# Shaping a nanobody against an ABM domain

The starting design was a 118-residue nanobody set against the helices of an ABM domain-containing protein from Actinomycetes. Structures and binding outcomes alike were computed, with no experimental measurement.

Target sequence: MSMHETTTLLFRNTMRITDGHMAGFRAAVARAVAFAERHGPQLMVQTFVDEERMLAHSFQLYRDSDAVRAHWRLADPYIREVMEHCRVECFEVFGEPDADVVAGVRSALGDQCVPAFSPRVAGFVRFATAPGA

Starting nanobody: QVQLQESGGGLVQAGGSLRLSCAASAAPISTFVMGWYRQAPGKERAAAAAAGPDGGTYAADSVKGRFTISRDNAKNTVYLQMNSLKPEDTAVYYCAALRIFSSDPDYWGQGTQVTVSS

Co-folded model of the target and the binder:
């Protein structure tokens, strides 16, 4: 079993976009994703919108709980900017987060939603190429 | 800003119990996630237990059922009750105060040694 299969965490955040805020939401997300690509610890960030339902889904893959802690410290202003345009409807954590990350997720969501935690059964991550391939 | 001091570590036989205390000063802990972390020789530091400001408590699978974290905001203190101790629980134990979803710094104690003899 590889280290990535044992320690990786996948986060899914389902956000309800505030009526009239689609353009603001898209702009805030673009800034947050650009920051994460250049400076963030995530292995993957993908954010999708369903304009008819006014929902967005963000998927973020972290190597481990340390990467989650680093993201929260670095990305705080960008997360707050995104949250000006939406609220969390459903928040899901897949894998085995450390106890302080669990406590942190529950504390941060407050009354918005009850987060769901689903342990890993099996999985892998495949990167397309090594350097020079 | 928050100052943390651990106490209560020591030498104990396997199967025994210890209670660690973490006294906080300079600022209240009421809004922090409070955690106990441990670092065994040759290992990376890992979270053992955590308590949210809302009263929720969580423990790592390796200590679940044996370790219980509690907090007393009025005394500005966090505790770790450790029961049924095993030699693999031998580590330096650290108390920490964290603000999740914030750029604020984390605060750490200096650590207290727990040694479990077989």
């Amino acid at each position: 079993m590889s280290m990535h299969e044992t320690t990786t965490l996948l986060f899914r955040n389902t956000m309800r976009i505030t009526d009239g805020h689609m353009a603001g939401f898209r702009a805030a997300v673009a800034r947050a994703v650009a920051f994460a690509e250049r400076h963030g610890p995530q292995l993957m960030v993908q954010t999708f919108v369903d304009e008819e339902r006014m929902l967005a889904h963000s998927f973020q893959l972290y190597r481990d709980s340390d990467a989650v802690r680093a993201h929260w410290r670095l990305a705080d202003p960008y997360i707050r900017e995104v949250m000006e345009h939406c609220r969390v409807e459903c928040f899901e954590v897949f894998g085995e987060p450390d106890a302080d990350v669990v406590a942190g997720v529950r504390s941060a969501l407050g009354d918005q939603c009850v987060p769901a935690f689903s342990p890993r059964v099996a999985g892998f991550v495949r990167f397309a190429t090594a350097p020079g391939a | 800003q928050v100052q943390l001091q651990e106490s209560g570590g020591g030498l104990v036989q396997a199967g025994g119990s210890l209670r660690l205390s973490c006294a906080a000063s300079a600022a209240p802990i009421s809004t922090f996630v409070m955690g106990w972390y441990r670092q065994a020789p040759g290992k990376e530091r890992a979270a053992a237990a955590a308590a949210g400001p809302d009263g929720g408590t969580y423990a790592a699978d390796s200590v679940k059922g044996r370790f219980t974290i509690s907090r007393d905001n009025a005394k500005n203190t966090v505790y770790l009750q450790m029961n049924s101790l095993k030699p693999e629980d031998t580590a330096v134990y650290y108390c920490a105060a964290l603000r999740i979803f914030s750029s604020d710094p984390d605060y750490w104690g200096q650590g207290t040694q727990v040694t479990v003899s077989s």

Residues are numbered sequentially along each chain, not by an antibody scheme. The nanobody's V33, Y37, A50, P53 and Y58 lay along the target helix spanning A99 to A108, with Y37 hydrogen-bonded to target D100. From CDR3, I100 and F101 rested against target W72, and D106 formed a salt bridge with target R73. All substitutions were in the nanobody.

## CDR3 and the two target helices

Variant 1 was Y58N/F101M/P105V. Y58 had covered target A99, V102, A103 and R106, hydrogen-bonding to the last. F101 had touched target W72 and A108, while P105 had no stable partner. Predicted affinity decreased sharply, and no reliable complex emerged. Removing two aromatic rings probably cost too much packing, although their effects could not be separated.

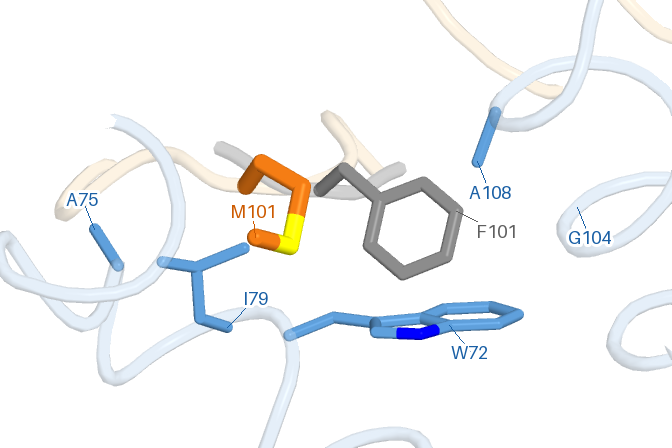
F101M near target W72, I79 and A108, with the old side chain gray, the new one orange and target residues blue. Each close-up shows one of several predicted models, with close polar atoms joined by dashes; a bond that most other predictions lack is treated as absent in the text.

Variant 2, I100V/S102Q/D106Y, replaced the isoleucine against target W72 and G104, a serine grazing target W72, R73 and D76, and the aspartate paired with target R73. Predicted affinity increased, making this the running best. V100 kept the isoleucine's contacts and added target A108, while Q102 remained peripheral. Y106 lay against target R69 and hydrogen-bonded to target D100. Elsewhere, nanobody D54 gained a salt bridge to target R106, L98 reached target W72 and F101 reached target H71. This broader fit may have outweighed the lost ion pair.

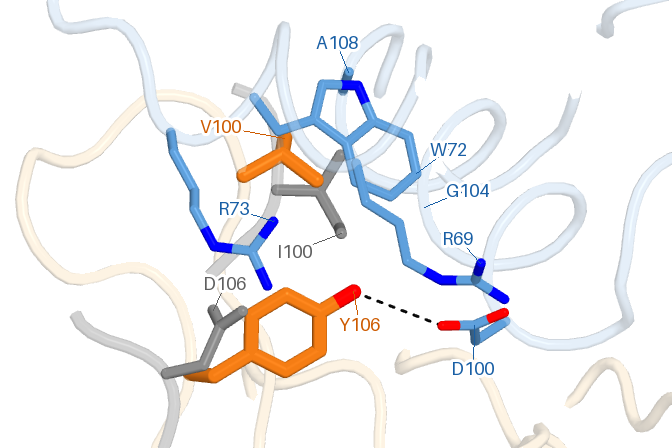
I100V and D106Y with target R69, W72, R73, D100 and A108.

Variant 3 was V33D/F101L. V33 had rested on target A103, and F101 now sat against target H71, W72 and I79, with a backbone hydrogen bond to W72. A large decrease in predicted affinity followed, without a dependable binding mode. Burying a carboxylate against alanine would be costly, and leucine may not have filled the ring's space.

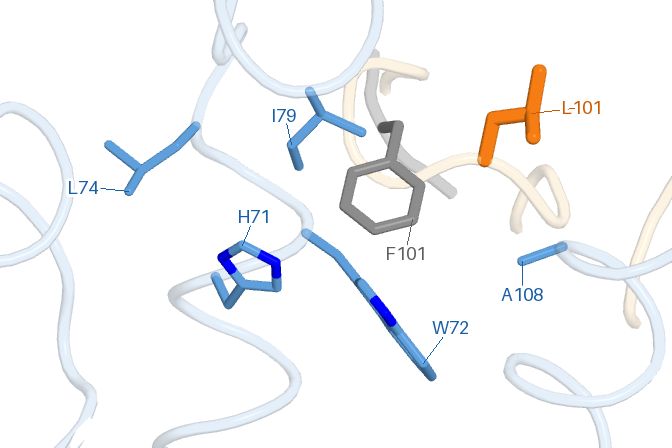
F101L laid onto the earlier design's pose, near target H71, W72 and I79.

## CDR2 and its neighbors

Variant 4, D54Y/Y58P, changed two residues bonded to target R106, one by a salt bridge and one by a hydrogen bond. Predicted affinity decreased steeply, and the nanobody could not be placed with confidence. Both polar links were removed, and proline may also have distorted the backbone.

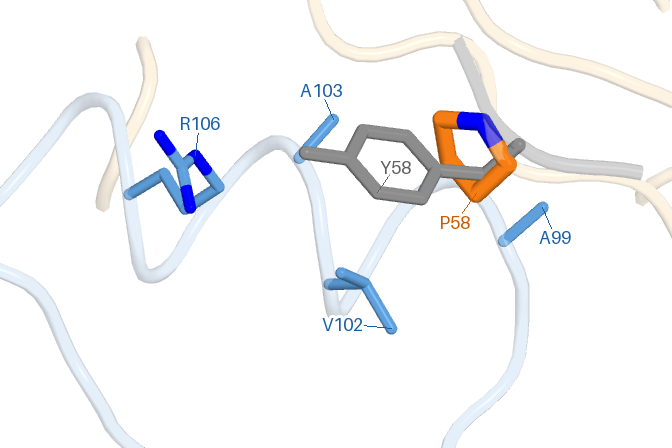
Y58P laid onto the earlier design's pose, beside target A99, V102, A103 and R106.

In variant 5, P53T/D104K, the proline had only brushed target S107 and the aspartate had no persistent contact. Predicted affinity increased, and both substitutions joined the running best. T53 still only brushed the serine and K104 found no steady partner, so the contacts did not explain the gain.

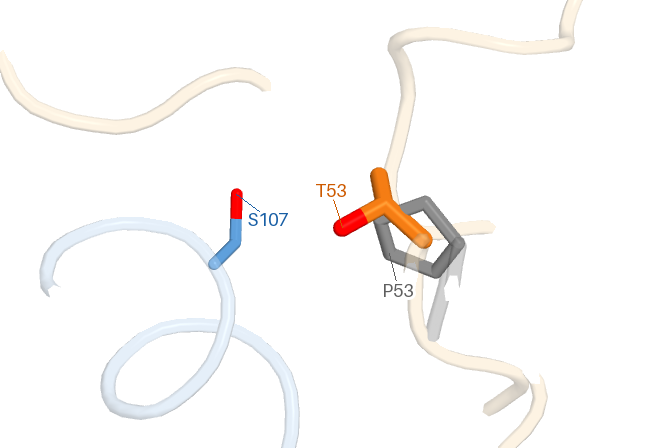
P53T beside target S107.

Variant 6 carried only D54I, replacing the aspartate paired with target R106. Predicted affinity decreased greatly, leaving no credible pose. Isoleucine cannot offset an arginine's charge, so this isolated change suggested that the salt bridge had become important.

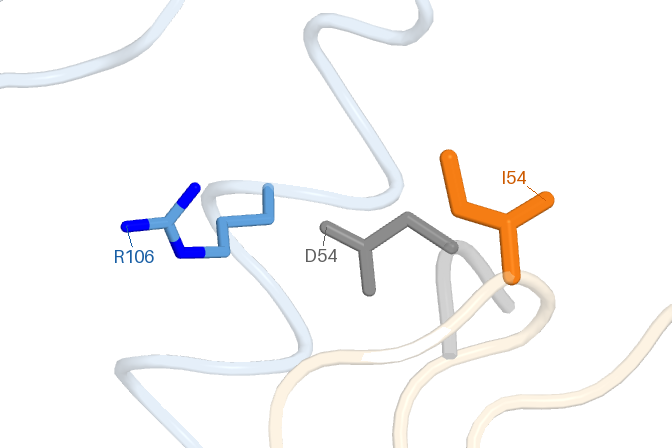
D54I laid onto the earlier design's pose, next to target R106.

## The aromatic contacts and their surroundings

Variant 7 combined Y58R/V100A/S103G. Y58 had lain across the target helix from A99 to R106, V100 had touched target W72, G104 and A108, and S103 had grazed target R73. The decrease in predicted affinity was large and the placement uncertain. The new arginine may have been repelled by target R106, while alanine probably left a gap.

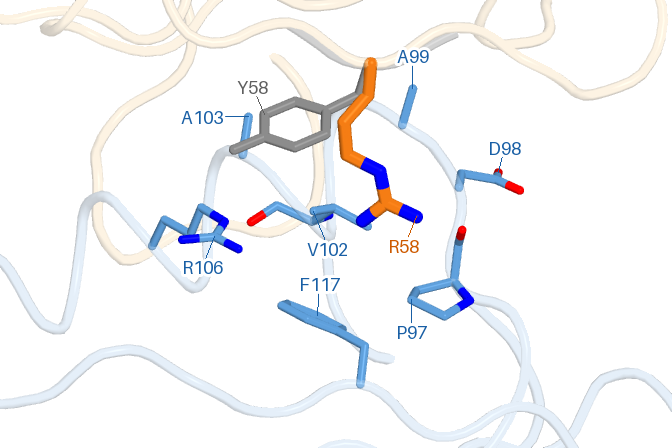
Y58R laid onto the earlier design's pose, near target A99, V102, A103 and R106.

Variant 8, F101P, changed just the residue nestled against target H71, W72 and I79. Predicted affinity decreased sharply, with no convincing complex. Proline lacks both the aromatic ring and a backbone NH, and it restricts the loop's shape. Any of these could have mattered.

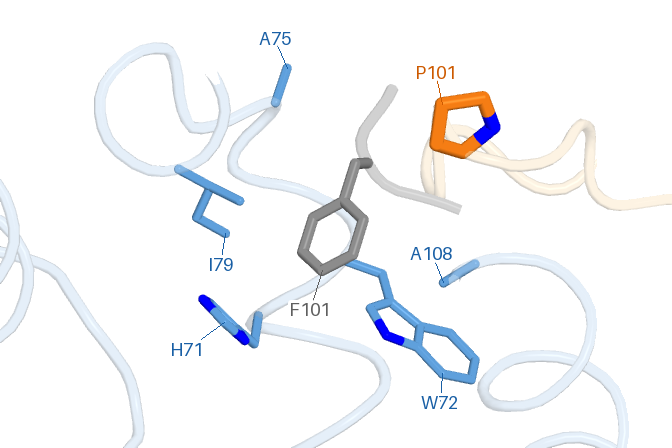
F101P laid onto the earlier design's pose, near target H71, W72 and I79.

Variant 9, Y58L/F101S/Y106R, replaced three rings: Y58 by target A99 to R106, F101 by target W72, and Y106 by target R69 and D100. Predicted affinity decreased heavily, and the binding mode was unresolved. The likely cause was lost packing across the interface, with no one substitution identifiable as responsible.

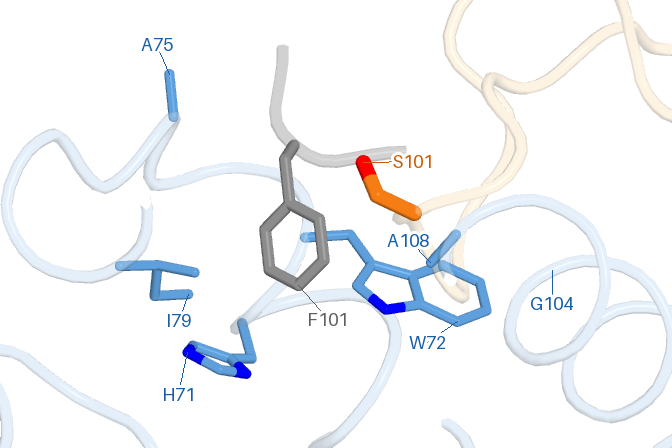
F101S laid onto the earlier design's pose, near target H71, W72 and I79.

Variant 10 was S103R/Y106D. The serine had skimmed target R73, and the tyrosine had bridged target R69 and D100. Predicted affinity decreased. The restored aspartate paired with target R73 again, nanobody R103 made only glancing contacts, and T53 gained hydrogen bonds to target S107. However, nanobody L98, V100 and P105 lost packing on target W72, A108 and R73, respectively. The tyrosine may have seated CDR3 better, although the arginine could also have contributed to the loss.

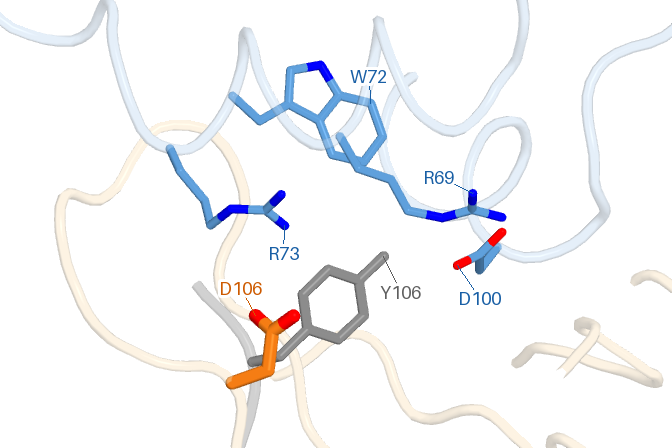
Y106D among target R69, W72, R73 and D100.

Variant 11, Y58F/S103E/Y106R, removed the hydroxyl bonded to target R106, the serine near target R73 and the ring against target R69. The result was a large decrease in predicted affinity. F58 kept the tyrosine's packing but lacked its hydrogen bond, and E103 stayed peripheral. The nanobody's new R106 formed a salt bridge with target D100 but came close to target R69. That repulsion, the missing hydroxyl or both could account for the decrease.

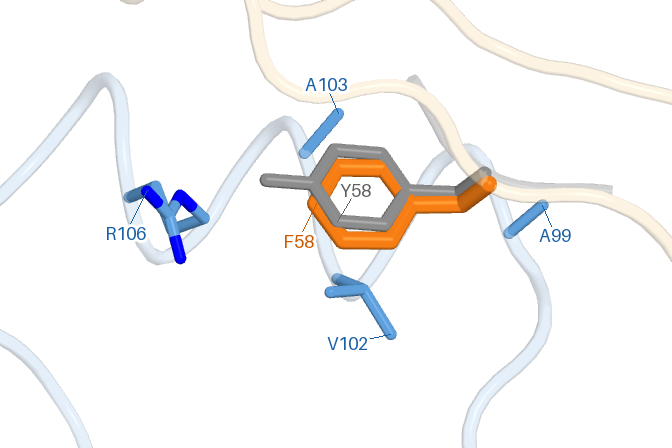
Y58F against target A99, V102, A103 and R106.

## Side-chain size along the helices

Variant 12 paired G52Q/F101P. The glycine had lightly touched target A103, and the phenylalanine had contacted target H71, W72 and I79. Predicted affinity decreased greatly, with no trustworthy pose. F101P had done this by itself, so the variant revealed little about G52Q.

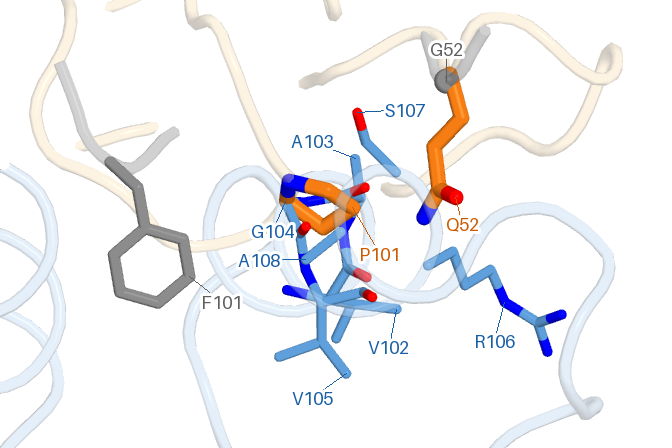
F101P and G52Q laid onto the earlier design's pose, along target V102 to A108.

Variant 13 was A50V/L98F/V100D. A50 had fitted against target A99 and D100, L98 against target W72, and V100 against target W72, G104 and A108. Predicted affinity decreased steeply, and no well-defined complex formed in the model. The two larger residues may have crowded the interface, while aspartate put a charge into a nonpolar patch.

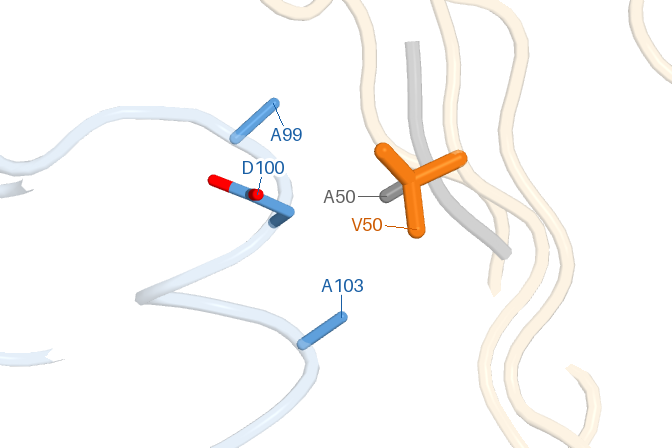
A50V beside target A99, D100 and A103.

Variant 14, F101W/S103W, enlarged the ring against target H71, W72 and I79 and the serine at the edge of target R73. Predicted affinity decreased. W101 kept those contacts and added target D76, whereas W103 hardly engaged the target. Nanobody Q102 lost a backbone hydrogen bond to target W72, perhaps because the added bulk shifted the loop.

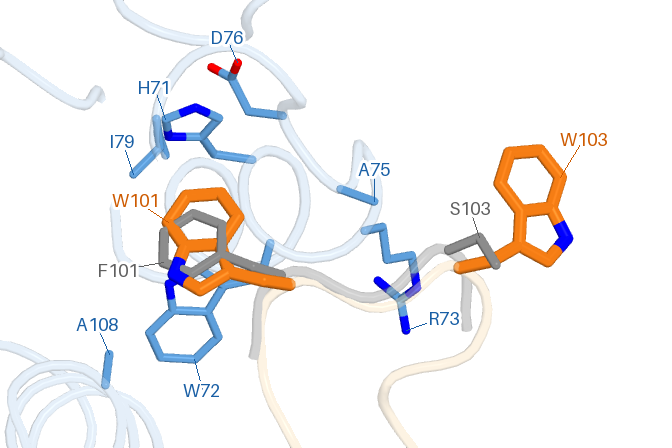
F101W and S103W near target H71, W72, R73, D76 and I79.

## CDR3 beside target R73

Variant 15, P105V, replaced a proline that by now rested on target R73. Predicted affinity was essentially unchanged, and the running best kept its proline. Valine touched both target W72 and R73, but Q102's backbone hydrogen bond to that tryptophan disappeared. The gain and loss may have canceled.

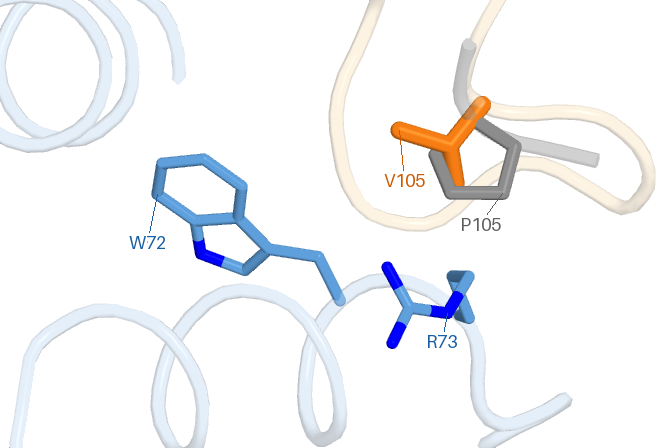
P105V beside target W72 and R73.

Variant 16, P105L, changed the same proline against target R73. Predicted affinity increased, giving a new running best. Leucine contacted target R69, W72 and R73, and nanobody Y106 gained a hydrogen bond to target R69. L98's packing and F101's backbone hydrogen bond with target W72 were lost. Leucine's longer reach than valine probably let it cover more of the tryptophan and the arginines' hydrocarbon stems.

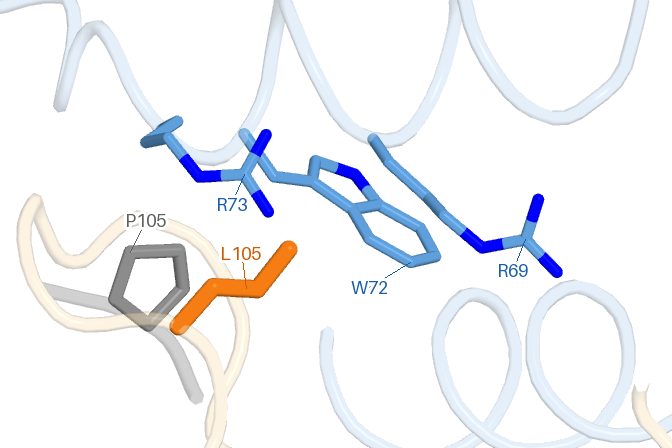
P105L with target R69, W72 and R73.

## What the target asks of a binder

The best design overall carried P53T/I100V/S102Q/D104K/P105L/D106Y. Its interface was modeled with confidence, and its predicted affinity had increased greatly over the start.

Final nanobody: QVQLQESGGGLVQAGGSLRLSCAASAAPISTFVMGWYRQAPGKERAAAAAAGTDGGTYAADSVKGRFTISRDNAKNTVYLQMNSLKPEDTAVYYCAALRVFQSKLYYWGQGTQVTVSS

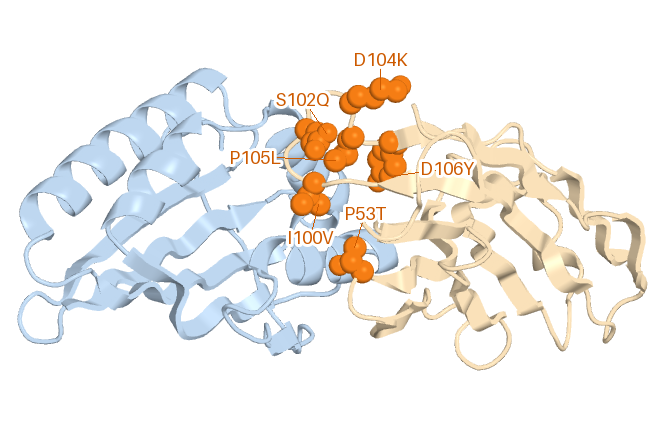
The final complex, with the target pale blue, the nanobody pale orange and side chains that differ from the start shown as orange spheres.

Around target W72, the predictions favored nonpolar nanobody side chains of fitting size: valine at 100, phenylalanine at 101 and leucine at 105. Beside them, tyrosine at 106 suited target R69 and D100, supplying both packing and hydrogen bonds.

Along the target's A99 to A108 helix, they favored keeping the compact V33 and A50, along with Y37 bonded to target D100. Target R106 was best met by aspartate at nanobody position 54 and tyrosine at 58, although position 58 was never changed alone.

The clearest things to avoid were proline at nanobody position 101 and isoleucine in place of D54. Combined substitutions also argued, less directly, against charges in the nonpolar contacts, new arginines beside the target's own, and tryptophans crowded into CDR3.